A binder for the ArnR1-like winged helix-turn-helix domain-containing protein of a Candidatus Bathyarchaeota archaeon faced a problem of mixed chemistry. The site set aliphatic side chains, which favor burial, beside charged and polar groups, which give up their water only at a cost. Every structure and binding outcome described here was computed rather than measured.

Target sequence: MTRRTRAEVILNILTLASNGVTKTRLMYHCNMNYMHFNRYLKELLEAELIQELKTNSAEGIIRKYKTTEKGMQLVEILRKAKEYINI

Starting nanobody, with residues numbered sequentially along the chain: EVQLQASGGGLVQPGGSLRLSCAASGITKPPLAMSWYRQAPGKQREVVATIILNLLELYQDSVEGRFTISRDMAKNTVYLQMNSLKPEDTAVYFCNAIKAGRELLDYWGQGTQVTVSS

In the starting model, the nanobody's second complementarity-determining loop (CDR2) laid I52, L53, L55, L56 and L58 across a largely nonpolar surface. CDR1 and CDR3 met the target helix bearing K70, Q73 and I77, while the framework reached the target's C-terminal end. A script chose the mutations, making each variant from the best design so far, the incumbent.

## Variant 1: L55I and L58V

With L55I and L58V, predicted binding deteriorated sharply relative to the starting design. Binder L55 had rested against target I10 and E43, its backbone hydrogen-bonded to R6, while binder L58 had covered target I85 and I87. The variant could not be placed reliably. Both replacements branch next to the backbone, which may have distorted CDR2, but their effects were not separated.

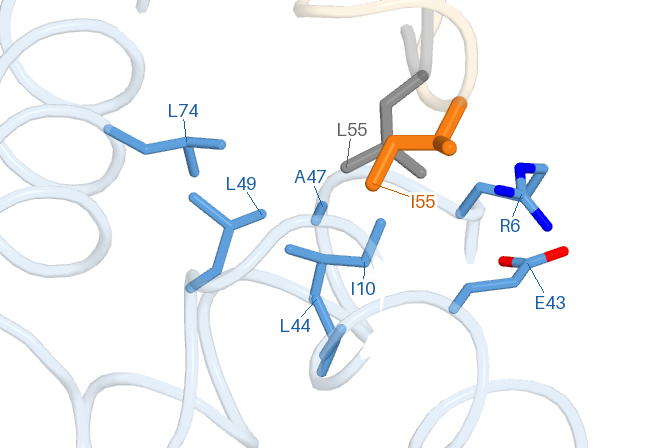
L55I near target R6, I10 and E43, with the old side chain gray, the new one orange and target residues blue. In every panel, a dashed line is a polar contact in that particular model; a bond that most other predictions lack is treated as absent in the text.

## Variant 2: E57T, E103K and D106E

What E57T, E103K and D106E produced was tighter predicted binding, and all three were carried forward. Binder positions 57 in CDR2 and 106 in CDR3 made no lasting contact before or after, and 103 only grazed target Q73. Binder I52 actually lost target L78, and binder D61 lost its hydrogen bond to target N86. The nanobody became less negatively charged, but the contacts did not explain the gain.

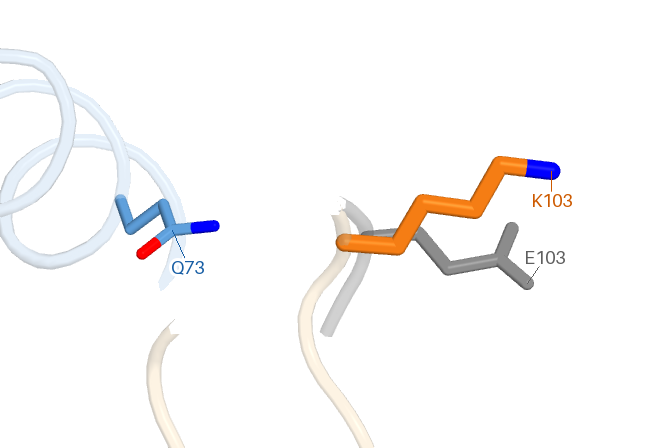
E103K beside target Q73.

## Variant 3: L56Q

L56Q, when placed in the incumbent, shifted predicted binding very unfavorably. This CDR2 leucine had nestled among target R6, A7, I10 and L78, and with glutamine no dependable arrangement emerged. An amide there would probably have shed water without finding adequate hydrogen-bonding partners in return.

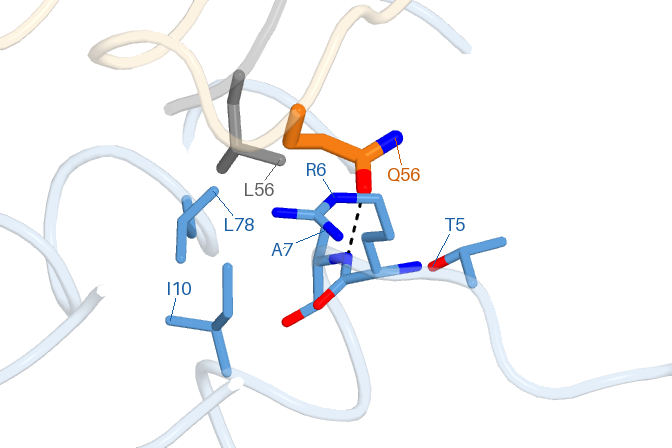
L56Q among target R6, A7, I10 and L78.

## Variant 4: L53Y

Modelled engagement of the target by the L53Y variant waned greatly. The CDR2 leucine had touched target L49 and K70, whereas tyrosine kept only K70. A new contact between binder L104 and target I77 did not compensate. The rigid ring apparently suited this spot less well than a smaller aliphatic group.

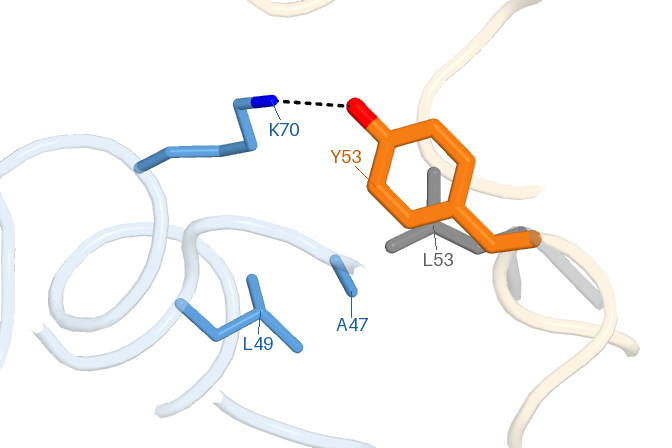
L53Y near target A47, L49 and K70.

## Variant 5: L56Y and G101A

For L56Y with G101A, computed binding deteriorated severely. Binder L56 had occupied the patch around target A7 and I10, and the backbone of CDR3 residue G101 had hydrogen-bonded to target Q73. The new complex was too uncertain for contacts to be assigned. Tyrosine may have crowded the patch, or alanine may have restricted a backbone shape open to glycine.

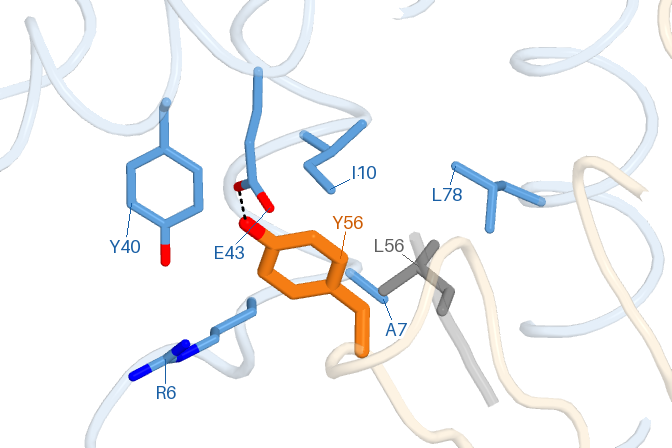
L56Y among target R6, A7, I10 and L78.

## Variant 6: L55F

L55F produced much weaker predicted binding. Phenylalanine only brushed target R6 and I10, without the leucine's backbone hydrogen bond to R6 or its contact with E43. Binder L53 also left target K70, although binder I52 regained target L78. The larger side chain seemed to have displaced the loop, illustrating how even a backbone bond can depend on side-chain fit.

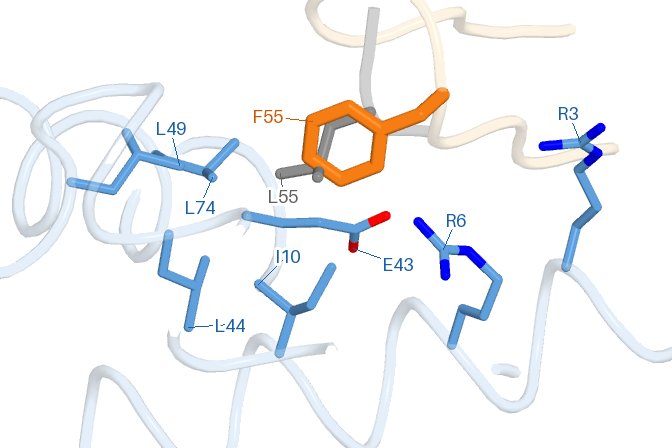
L55F near target R6, I10 and E43.

## Variant 7: L53F

Placed in the incumbent, L53F caused a large unfavorable shift in expected binding. Where leucine had met target L49 and K70, phenylalanine yielded no trustworthy binding geometry. Since phenylalanine lacks tyrosine's hydroxyl, the two results at binder position 53 suggested that the ring itself was the difficulty.

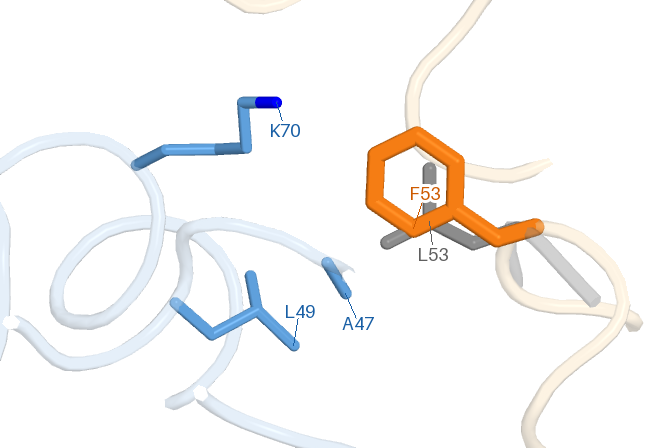
L53F near target A47, L49 and K70.

## Variant 8: L32S, L53W and L104S

Predicted engagement waned steeply with L32S, L53W and L104S. Tryptophan reached target L49, K70 and L74, but nearby binder L55 lost its hold on target R6, I10 and E43. In CDR1, L32 had leaned on target K70, Q73 and I77, and serine merely skimmed the latter two. In CDR3, S104 gave up the leucine's contacts with target Q73 and E76.

New contacts from binder A33 and I52 did not rescue the variant. Lost nonpolar surface and a displaced CDR2 were both plausible causes.

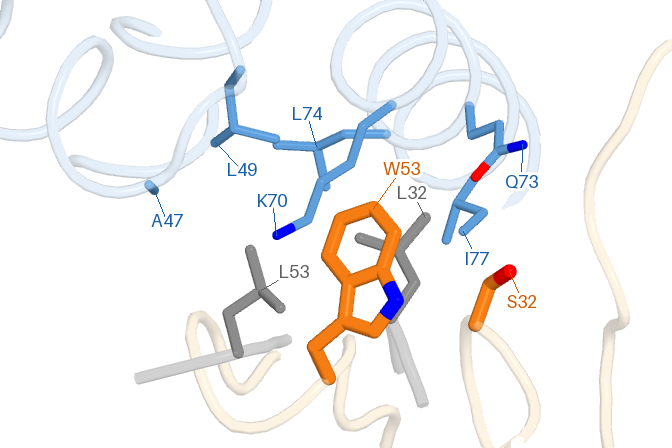
L53W and L32S near target L49, K70, Q73, L74 and I77.

## Variant 9: I98E

With I98E, predicted binding improved, and the variant became the incumbent. This CDR3 isoleucine had lain against target I77. Glutamate preserved that contact and added a salt bridge to target K80. Binder L32 gained target L74 and binder L104 gained target I77, while binder L53 and L55 lost target K70 and I10, respectively.

The position appeared to suit a side chain with a hydrocarbon stem to meet the target's isoleucine and a polar tip beyond it. The salt bridge may have helped, though this result did not show it to be necessary.

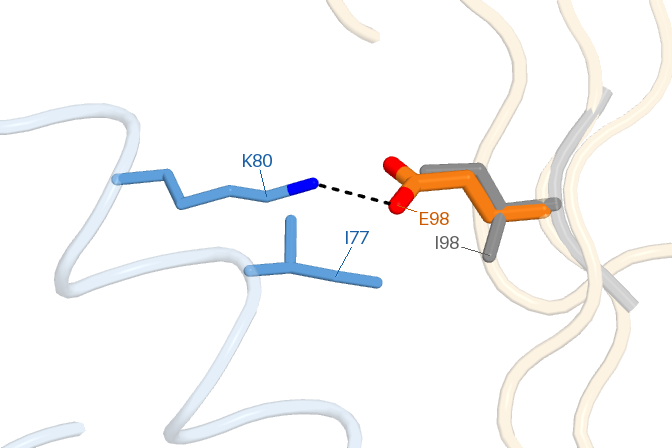
I98E beside target I77 and K80.

## Variant 10: L32M and L58H

What L32M and L58H produced was far weaker modelled binding. Binder L32 had spanned target K70, Q73, L74 and I77, and binder L58 had touched target I85. No credible placement was found for the variant. Methionine's flexibility or histidine's polar ring could have been responsible.

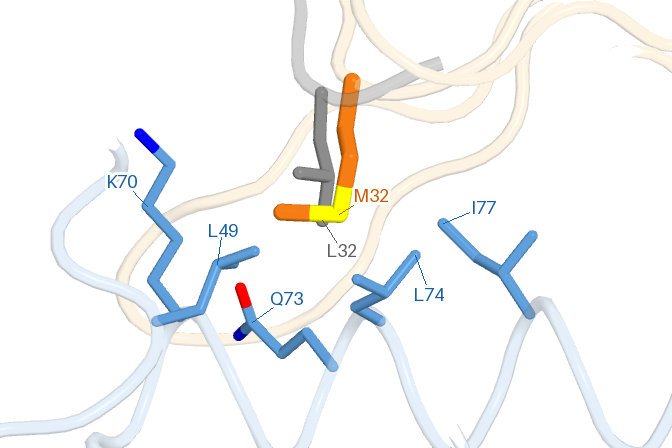
L32M near target K70, Q73, L74 and I77.

## Variant 11: G101H

G101H, introduced into the incumbent, shifted predicted binding unfavorably. The backbone hydrogen bond to target Q73 survived, so the contacts offered no explanation. One possibility was that glycine let CDR3 make this bond with less strain.

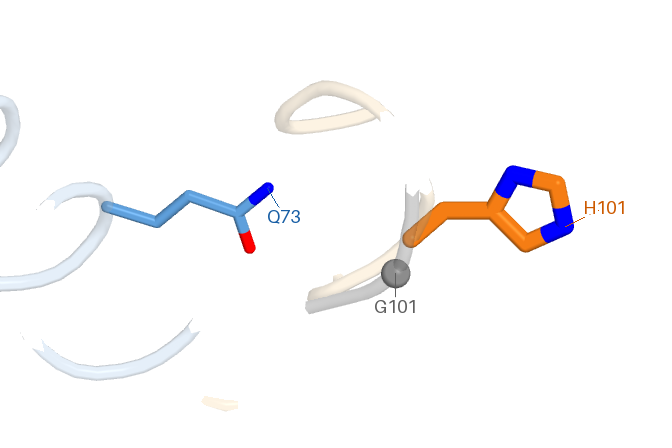
G101H beside target Q73.

## Variant 12: L58G and E98R

Computed engagement intensified with L58G and E98R, and both passed into the incumbent. Glycine exchanged the leucine's packing against target I85 for glancing contact with I85, N86 and I87. Arginine kept target I77 but lost the salt bridge to K80. Meanwhile binder I52 and L56 both reached target I87, and I52 also gained target I77.

Removing the leucine may have let the target's tail settle against the middle of CDR2, and arginine, like glutamate, offered a hydrocarbon stem with a charged tip. Neither mutation was tested alone, so the credit could not be divided.

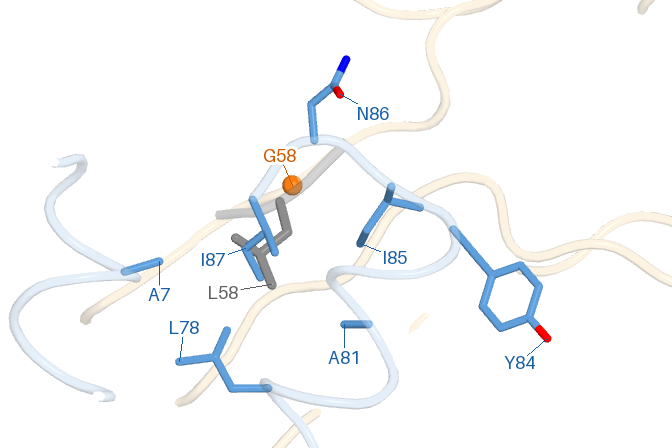
L58G near target I85, N86 and I87.

## Variant 13: L104V

For L104V, predicted binding persisted essentially unchanged, and the incumbent was retained. The shorter CDR3 side chain kept target Q73 but no longer reached I77. Binder I52 traded target I77 for L78, and binder A100 lost target K70. The leucine's extra reach seemed to matter little.

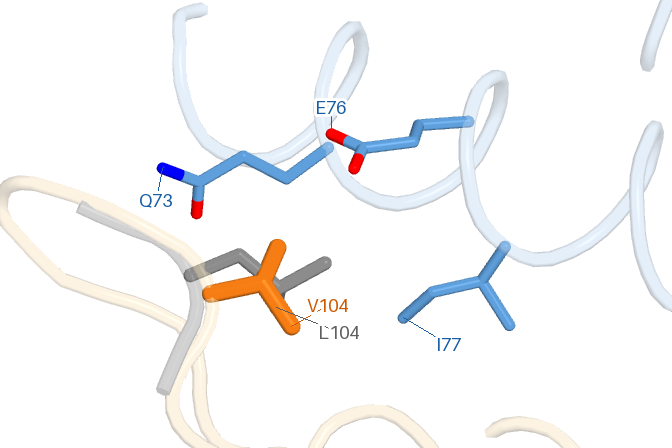
L104V near target Q73, E76 and I77.

## Variant 14: L55V, G58K and G101A

Together, L55V, G58K and G101A produced much weaker expected binding. The backbones of binder L55 and G101 had bonded to target R6 and Q73, respectively, and binder G58 had lain beside the target's tail. The variant's position on the target was unresolved. Lysine could have obstructed the tail, while valine or alanine could have disturbed a backbone bond.

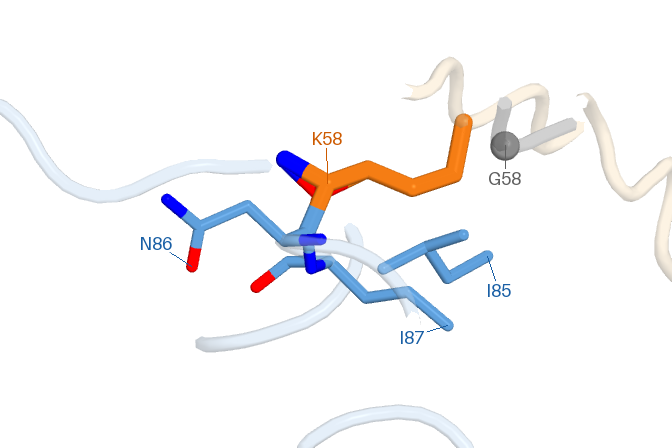
G58K near target I85, N86 and I87.

## Variant 15: L56Y and L104V

L56Y and L104V, when placed in the incumbent, shifted modelled binding strongly for the worse. Tyrosine hydrogen-bonded to target R6 and still met I10, but abandoned A7, L78 and I87. Binder L55 lost its backbone bond to target R6, and binder A33 and I52 parted from target I77.

Valine kept target Q73 and I77 here and had been about neutral alone, which pointed to tyrosine as the likely cause. A new hydrogen bond was apparently poor payment for the leucine's nonpolar fit.

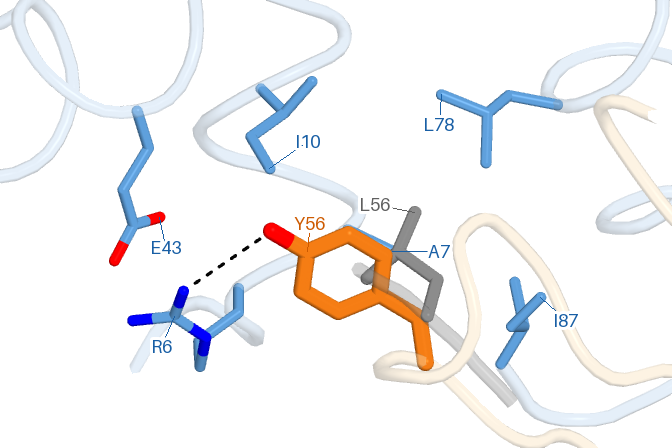
L56Y among target R6, A7, I10, L78 and I87.

## Variant 16: T57E, G58L and R98I

Predicted engagement waned drastically when T57E, G58L and R98I restored the starting residues at those positions. Binder E57 lacked threonine's faint contact with target N86 and I87. Leucine recovered target I85, and isoleucine still met target I77. However, binder I52 and L56 lost target I87, and the main-chain hydrogen bond between binder Y59 and target N86 disappeared. This fitted the idea that bulk at binder position 58 held the tail away, although the other reversions may have contributed.

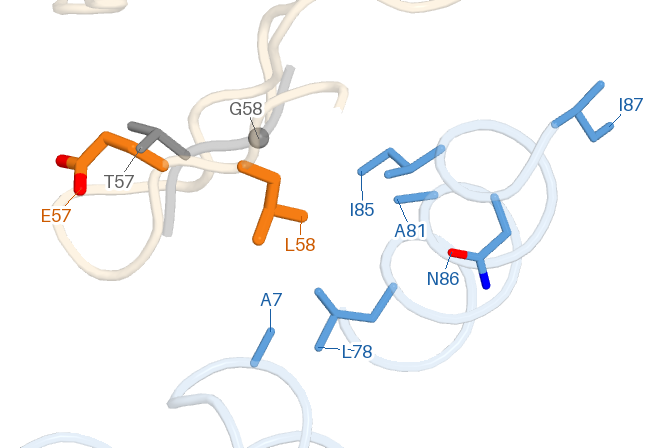
G58L and T57E near target I85, N86 and I87.

## Variant 17: R102M and K103F

With R102M and K103F, computed binding stayed about level with that of the incumbent, which was kept. Before and after, binder position 102 only grazed target E69 and Q73, and position 103 only target Q73. These CDR3 side chains probably faced mostly solvent, where exchanging charge for hydrocarbon altered the interface little.

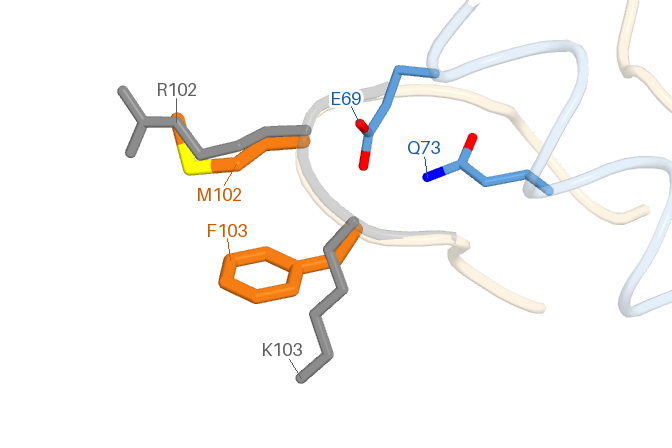
R102M and K103F near target E69 and Q73.

## What the predictions favored

The best design overall was variant 12, which carried E57T, L58G, I98R, E103K and D106E and was predicted to bind far better than the starting nanobody, with a confidently modelled interface.

Final sequence: EVQLQASGGGLVQPGGSLRLSCAASGITKPPLAMSWYRQAPGKQREVVATIILNLLTGYQDSVEGRFTISRDMAKNTVYLQMNSLKPEDTAVYFCNARKAGRKLLEYWGQGTQVTVSS

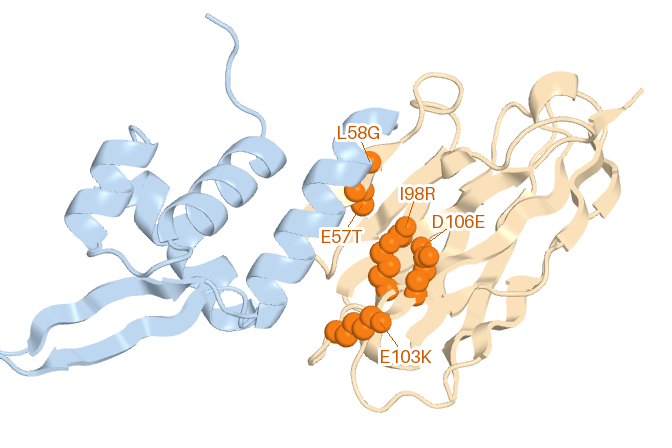
The whole final complex, with the target pale blue, the binder pale orange and side chains that differ from the start as orange spheres.

The predictions favored an aliphatic core in CDR2: binder I52 against target L74, I77 and I87, binder L53 against target L49 and K70, and binder L56 among target R6, A7, I10, L78 and I87. Binder L32 extended this surface along the helix bearing target I77, and framework V47 covered target Y84 and I85. Backbone hydrogen bonds to target R6 and Q73 were best served by leucine at binder position 55 and glycine at 101.

Beside the target's tail, the favored binder combined T57 and G58, with Y59, D61 and E64 hydrogen-bonding to target N86. Binder position 98 accepted either charge on a side chain that could still meet target I77, while 102 to 104 tolerated modest exploration. The clearest things to avoid were aromatic rings at binder positions 53, 55 and 56, an amide at 56 and histidine at 101. Less certainly, because they were tried only in combinations, the predictions also disfavored branching next to the backbone at 55 and a bulky side chain at 58.